# Nanobody substitutions against UPF0237 protein CLMAG_52850

The target is the bacterial UPF0237 protein CLMAG_52850.

Target sequence: MKSFVTVLGNDKVGIIHEVTSVLSKNNVNILDINQTLLEGYFTMVMLVDLSKMEIDFTELKDKLESKANEIEVSIKIQRADIFNSMYKI

Starting nanobody, numbered sequentially: EVQLQESGGGLVQAGGSLRLSCAASGSDSILLFMGWYRQAPGKQREVVAVIDLFGYAIYVDSVKGRFTISRDNAKNTVYLQMNSLKPEDTAVYYCNVRLSFAGDDGEWGKGTLVTVSS

Predicted starting complex, target first:
């Protein structure tokens, strides 16, 4: 099962580390990543694989939201299956 | 190649409203982020609002509660509804889209001027 993870916020040290730590600790593999710093504004999207995830989706979503609050950025996760046929991803 | 067509700028009195549109065409790629940035005279270009594929949006503090970003994925179009406009909102407004995993900066529109008179 594939999902998109999006991260939006003001740039600061450690955003990628903090987000990817949540993913790796829960056996979520990153398949593709695009990160851009545009006019000081951090944007990142990741395509992730949940097939070997050790927790359920709701628990992962809650962990990402808790991390988002901690580091003061937006982190959202959504299953990609709805978009596969529309966007050929 | 993505092409961006912006519209909706113009001259408006303080307290007024404008709606900006930016239509993206020419790509089969997913548009992961769409957004509006602005550059006032003598200032650096700054973020105004960004919306992701899922409709989650963020705003710079100075426009929260006054501006609303939205997107229509069927039309690959992003909108900025600007209400309660102030003279300090005067700027050239730029549309930006970022494609699925391709291109580092994404694509920029040519900009549309918004002038708010007191």
């Amino acid at each position: 099962m594939k999902s998109f993870v999006t991260v939006l916020g003001n740039d600061k040290v450690g955003i990628i580390h903090e987000v990817t730590s949540v993913l790796s600790k829960n056996n979520v593999n990153i398949l593709d990543i695009n990160q851009t710093l545009l006019e000081g504004y951090f944007t990142m999207v990741m395509l992730v694989d949940l097939s070997k995830m050790e927790i359920d989706f709701t628990e992962l979503k809650d962990k990402l939201e808790s991390k988002a609050n901690e580091i003061e950025v937006s982190i959202k996760i959504q299953r990609a299956d709805i978009f596969n046929s529309m966007y050929k991803i | 190649e993505v092409q961006l067509q912006e519209s909706g700028g113009g001259l408006v009195q303080a307290g007024g409203s404008l709606r900006l549109s930016c239509a993206a065409s020419g790509s089969d790629s997913i548009l992961l982020f769409m957004g509006w940035y602005r550059q006032a005279p003598g200032k650096q270009r700054e973020v105004v609002a960004v919306i992701d594929l899922f409709g989650y949006a963020i705003y710079v503090d100075s426009v929260k509660g006054r501006f609303t970003i939205s997107r229509d994925n069927a039309k690959n179009t992003v909108y900025l509804q600007m209400n309660s406009l102030k003279p300090e909102d005067t700027a050239v407004y730029y549309c930006n889209v970022r494609l699925s995993f391709a291109g580092d900066d994404g694509e920029w529109g040519k900009g549309t001027l918004v002038t708010v008179s007191s």

All structures and binding effects described here are computed predictions, not measurements.

## Across the binding loops

What does R98H, in the binder's CDR3, do to the starting design?

Result: It is predicted to weaken binding, so the starting design remains the parent, the best design so far. Neither version docks reliably, leaving no contacts to explain the drop.

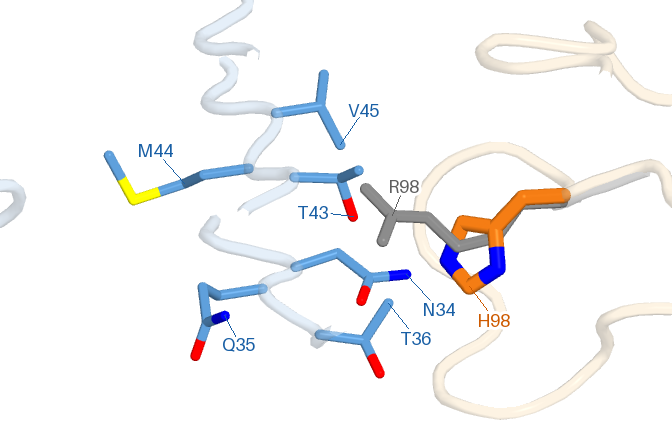
R98H near target Asn34, Thr36 and Thr43, with the old side chain gray, the new one orange and target residues blue. These views use one predicted model apiece and draw its polar contacts as dashes; only those that persist from model to model count as bonds in the text.

How does I58K, which adds a positive charge to CDR2, compare?

Result: The variant scores about level with the parent and is not kept. Binder Lys58 rests against target Phe83, a contact that brings no evident benefit.

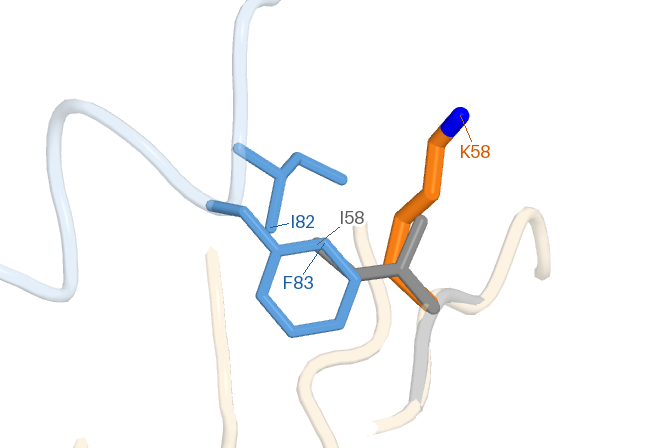
I58K near target Ile82 and Phe83, with the old binder laid onto the new pose.

What follows from F33Q, which trades a CDR1 ring for an amide?

Result: Predicted binding is essentially unchanged, and the parent stays. The binder's placement is uncertain with either residue, so this says little about the position.

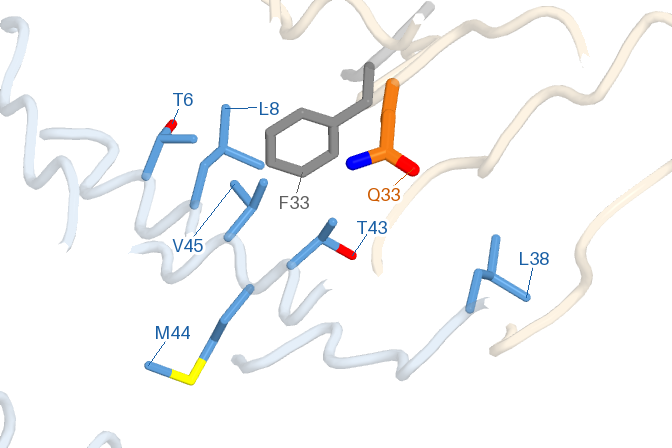
F33Q near target Leu8, Thr43, Met44 and Val45.

How does a negative charge in CDR2, I58D, fare?

Result: It scores about the same as the parent and is set aside. The model still finds no dependable binding arrangement.

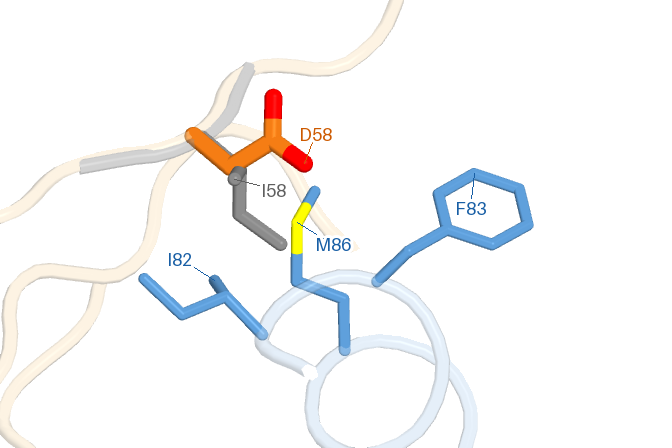
I58D near target Ile82, Phe83 and Met86, with the old binder laid onto the new pose.

What happens when Y56G removes a CDR2 side chain?

Result: The variant is a far better predicted binder and becomes the parent. It now docks in a defined way, with binder Gly56 just grazing the target's strand residues Leu8, Ser74 and Lys76. Since glycine offers so little contact, the gain probably comes from removing an obstructing ring or freeing the loop's backbone.

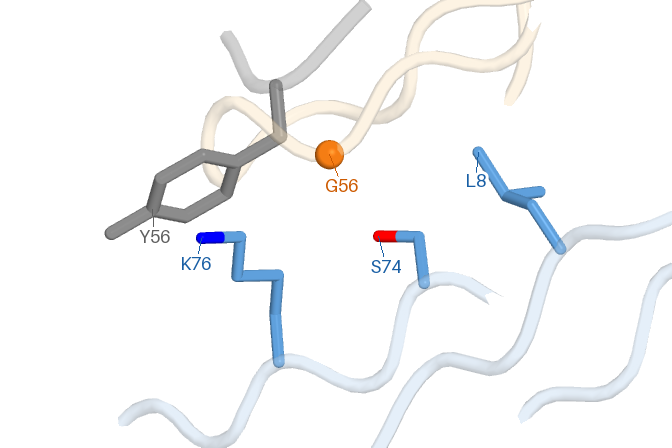
Y56G beside target Leu8, Ser74 and Lys76.

What does G56N do at the same position?

Result: It scores below the parent. Binder Asn56 lies against target Lys76 and binder Phe101 reaches target Asn34, but framework Tyr37 loses target Glu39. Glycine outperforms both asparagine and tyrosine, suggesting that this spot needs minimal bulk or an unusual backbone shape.

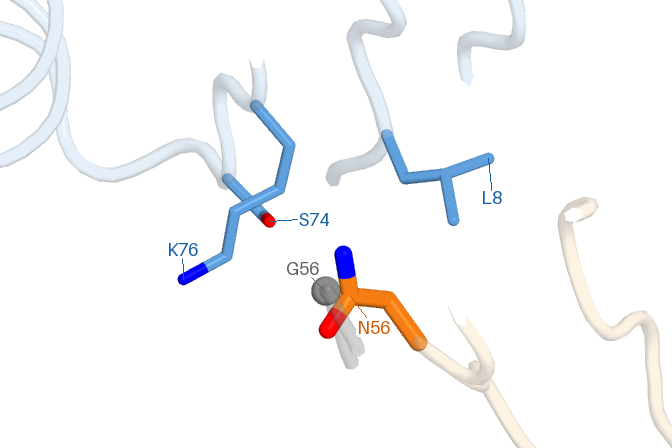
G56N beside target Leu8, Ser74 and Lys76.

What is the effect of neutralizing a CDR3 charge with D104Q?

Result: The variant is a poorer predicted binder. Binder Asp104 brushes target Thr36, whereas Gln104 has no lasting partner. Binder Phe33 and Phe101 lose target Thr6 and Leu47, respectively, and binder Trp108 shifts from target Leu38 to Glu39. The aspartate may act indirectly by positioning the loop.

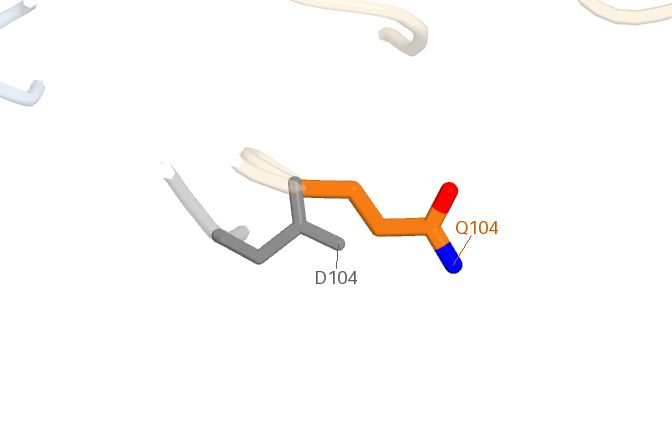
D104Q, with no target residue close enough to draw.

## CDR2 and CDR1 on the target's strands

How does F54L, an aromatic-to-aliphatic substitution in CDR2, compare?

Result: It is predicted to strengthen binding, making Y56G+F54L the parent. Binder Leu54 keeps the ring's contacts with target Phe4, Thr6, Lys76, Gln78 and Phe83, and adds Ile77. Binder Ile30 gains target Phe4, and framework Val47 meets target Glu39 with a backbone hydrogen bond, although binder Phe33, Tyr37 and Trp108 give up some packing. A smaller, still hydrophobic side chain may let the binder settle more snugly.

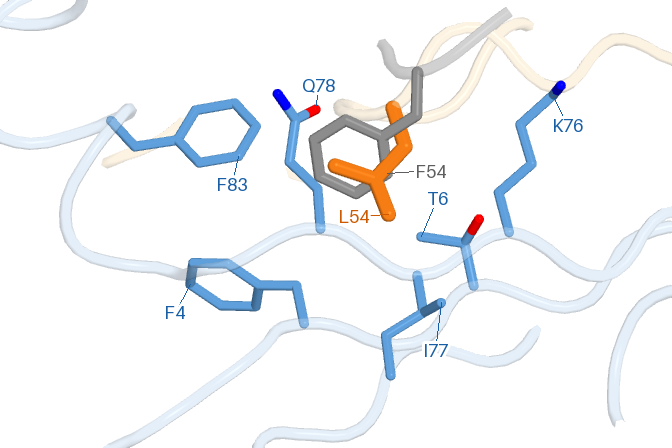
F54L among target Phe4, Thr6, Lys76, Ile77, Gln78 and Phe83.

What does F33P do in CDR1?

Result: The variant scores below the parent. Binder Phe33 spans target Leu8, Thr43, Met44 and Val45, while proline reaches only Thr43. Binder Val50 gains target Leu8, but binder Ile30, Leu32 and Asp52 lose contacts. Proline probably covers too little of this largely nonpolar patch and may also distort the loop.

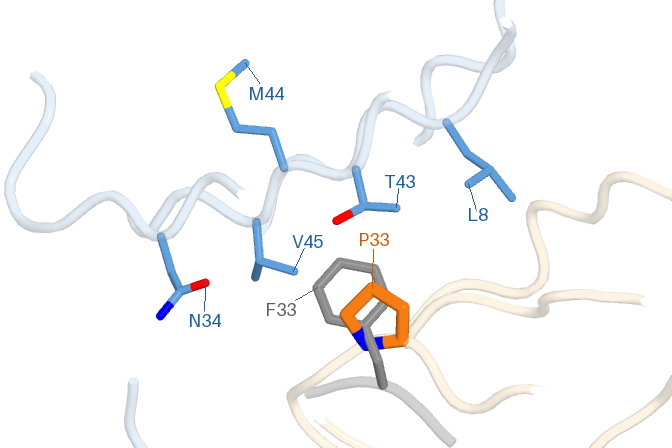
F33P near target Leu8, Thr43, Met44 and Val45.

How does restricting the CDR2 backbone with G55P turn out?

Result: It is predicted to weaken binding. Binder Gly55 only skims target Lys76, and Pro55 forms a backbone hydrogen bond to it. However, binder Leu53 loses target Val45, and binder Leu54 loses target Phe4 and Ile77. The disturbed packing seems to cost more than the new bond returns.

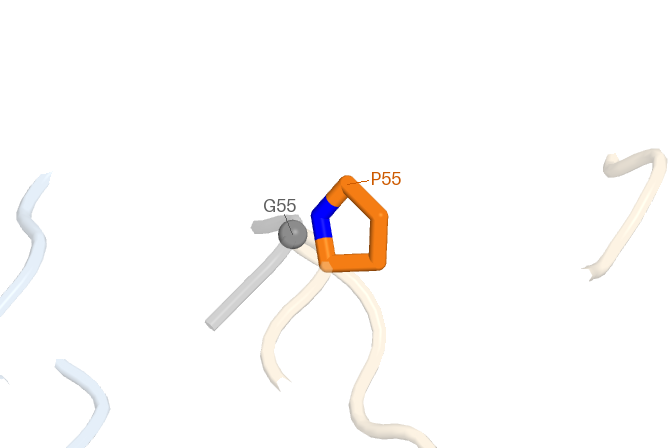
G55P, with no target residue near enough to show.

What comes of D52S, which puts a small hydroxyl group in CDR2?

Result: This is a better predicted binder, and Y56G+F54L+D52S becomes the parent. Binder Ser52 keeps aspartate's hydrogen bond and packing with target Thr6 but lets go of Leu8. Binder Leu54 gains target Val5 and binder Ile58 gains target Gly9, while binder Leu53 loses target Val45. Serine plausibly supplies the bond without the cost of partly burying a charge.

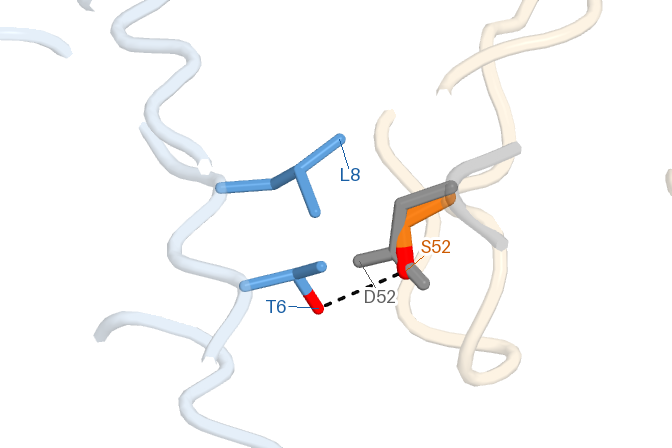
D52S beside target Thr6 and Leu8.

Does L53I, an exchange of isomers in CDR2, make a difference?

Result: The variant scores far below the parent. Binder Leu53 sits against target Phe4 and Phe83, whereas Ile53 merely grazes Thr6. Binder Ile30 loses target Phe4 and Tyr87, and framework Val47 loses its bond to target Glu39. New contacts, including a salt bridge from binder Arg45 to Glu39, do not compensate. Branching closer to the backbone may keep isoleucine from fitting against the aromatic rings.

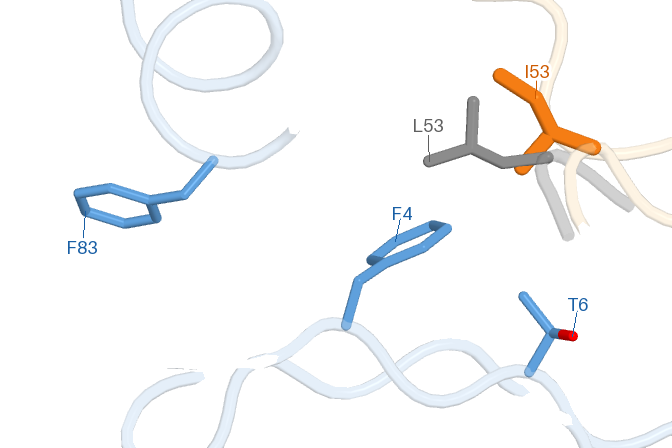
L53I near target Phe4, Thr6 and Phe83.

## The rim of the interface

What happens when S29Y adds a ring to CDR1?

Result: It is predicted to weaken binding sharply. Binder Ser29 lightly touches target Tyr87, and Tyr29 adds only a glancing contact with target Lys88. These contacts do not explain so large a drop.

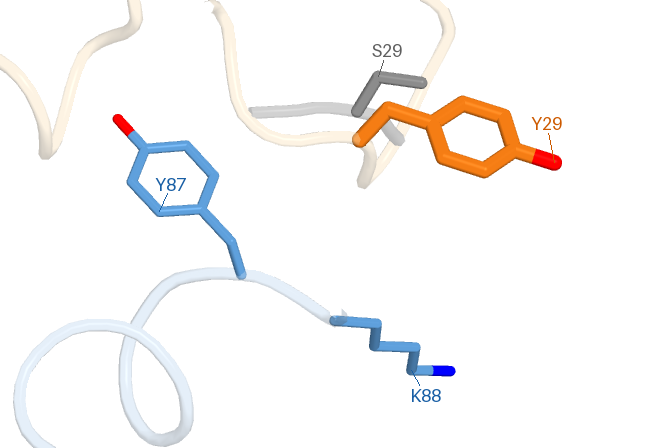
S29Y beside target Tyr87 and Lys88.

How does D105N, from acid to amide in CDR3, compare?

Result: It scores on a par with the parent and is not carried forward. Neither residue contacts the target consistently, which fits the lack of effect.

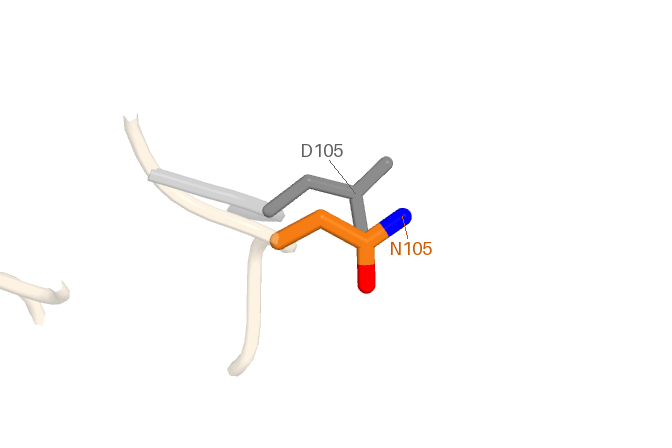
D105N, with no target residue within drawing range.

What does a long, charged side chain do in CDR1, as in S29R?

Result: The variant is a far poorer predicted binder. Like serine, binder Arg29 only brushes target Tyr87, so contacts again give no explanation. With tyrosine also faring badly, a small residue may be needed to preserve the loop's shape.

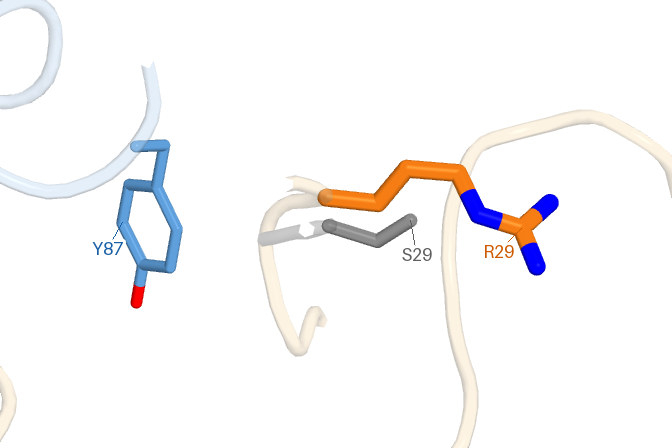
S29R beside target Tyr87.

## CDR1 and the patch around target Val45

How does a smaller hydrophobic residue, F33V, fare in CDR1?

Result: It scores below the parent. Of the patch that binder Phe33 covers, valine keeps only a faint touch on target Val45. Binder Leu32 and Arg98 gain some packing, but binder Ser52 loses its hydrogen bond to target Thr6, and Leu54 and Ile58 in the same loop lose contacts. The ring may therefore also help seat CDR2.

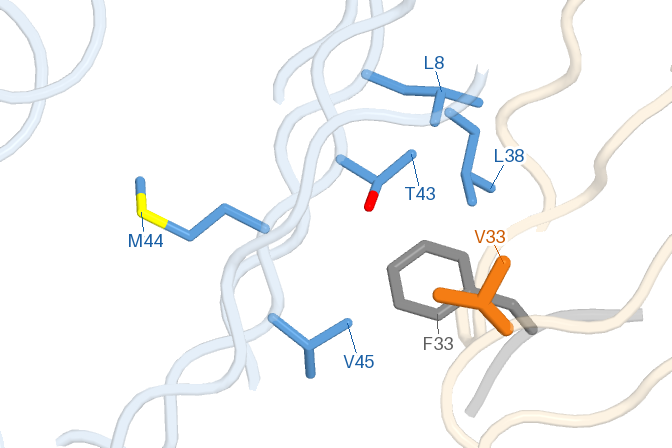
F33V near target Leu8, Thr43, Met44 and Val45.

What is the effect of L32R, next door in CDR1?

Result: It is predicted to weaken binding greatly. Both binder Leu32 and Arg32 lie against target Val45, so the contacts alone do not account for this. A charge beside a nonpolar surface is a possible cause.

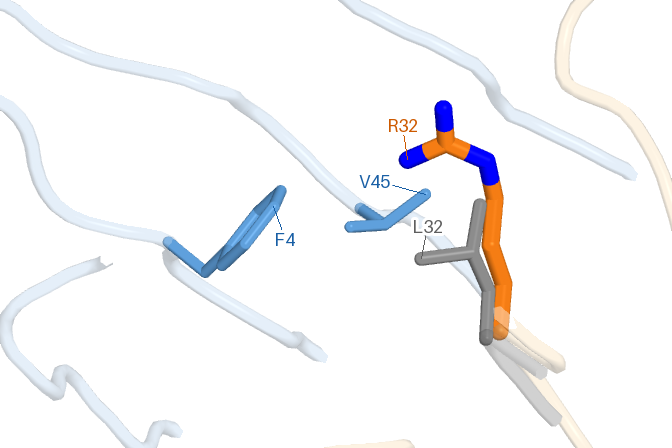
L32R near target Phe4 and Val45.

What does F33I, which puts isoleucine in place of the CDR1 ring, do?

Result: The variant scores far below the parent. Binder Ile33 holds target Val45 but misses Leu8, Thr43 and Met44. Binder Ser52 gains target Leu8, while binder Leu54 loses target Val5 and binder Arg98 loses its hydrogen bond to Thr43. Together with proline and valine, this suggests that once the binder is docked, hydrophobicity cannot replace the ring's breadth.

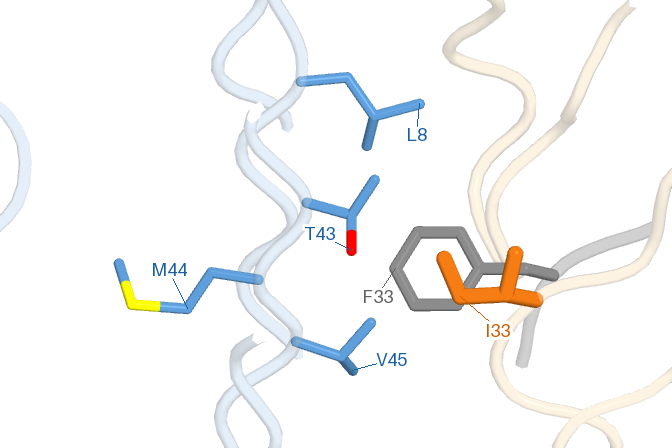
F33I near target Leu8, Thr43, Met44 and Val45.

## The whole interface

The best design is Y56G+F54L+D52S, a far better predicted binder than the start, with a confidently modelled interface.

Final sequence: EVQLQESGGGLVQAGGSLRLSCAASGSDSILLFMGWYRQAPGKQREVVAVISLLGGAIYVDSVKGRFTISRDNAKNTVYLQMNSLKPEDTAVYYCNVRLSFAGDDGEWGKGTLVTVSS

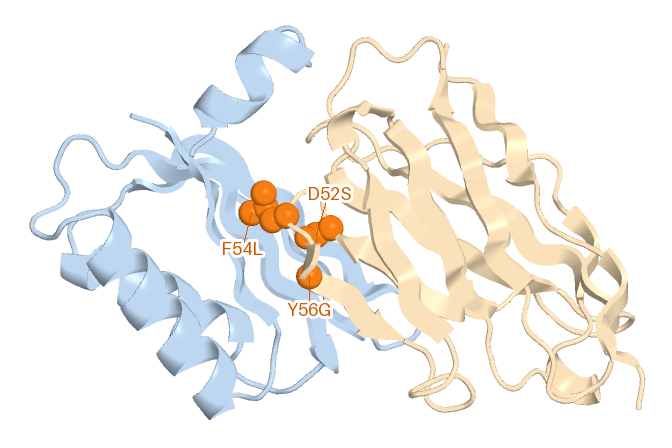
The final complex, with the target pale blue, the binder pale orange and the Y56G+F54L+D52S positions as orange spheres.

The predictions favor closely fitted hydrophobic cover over the target's strands and helical Phe83. In the binder's CDR2, that means leucines at 53 and 54 against target Phe4 and Phe83, a small neutral hydrogen-bonding residue at 52 for target Thr6, and glycines at 55 and 56. In CDR1, they favor leucine at 32 and phenylalanine at 33 around target Val45, with serine at 29.

Other binder residues complete the modelled interface. Arg98 hydrogen-bonds to target Thr36 and Thr43, and Ile58 covers target Leu8, Gly9 and Tyr41. Binder Ile30, Val50 and Phe101 add packing, while framework Tyr37, Val47 and Asn76 engage target Leu38, Glu39 and Tyr87, respectively, though no variant tests these positions.

On the parents tested, the predictions disfavor bulk at binder positions 29 and 56, charge at 32 and 52, proline at 33 and 55, and beta-branched side chains at 33 and 53. They also favor keeping Arg98 over histidine and Asp104 over glutamine.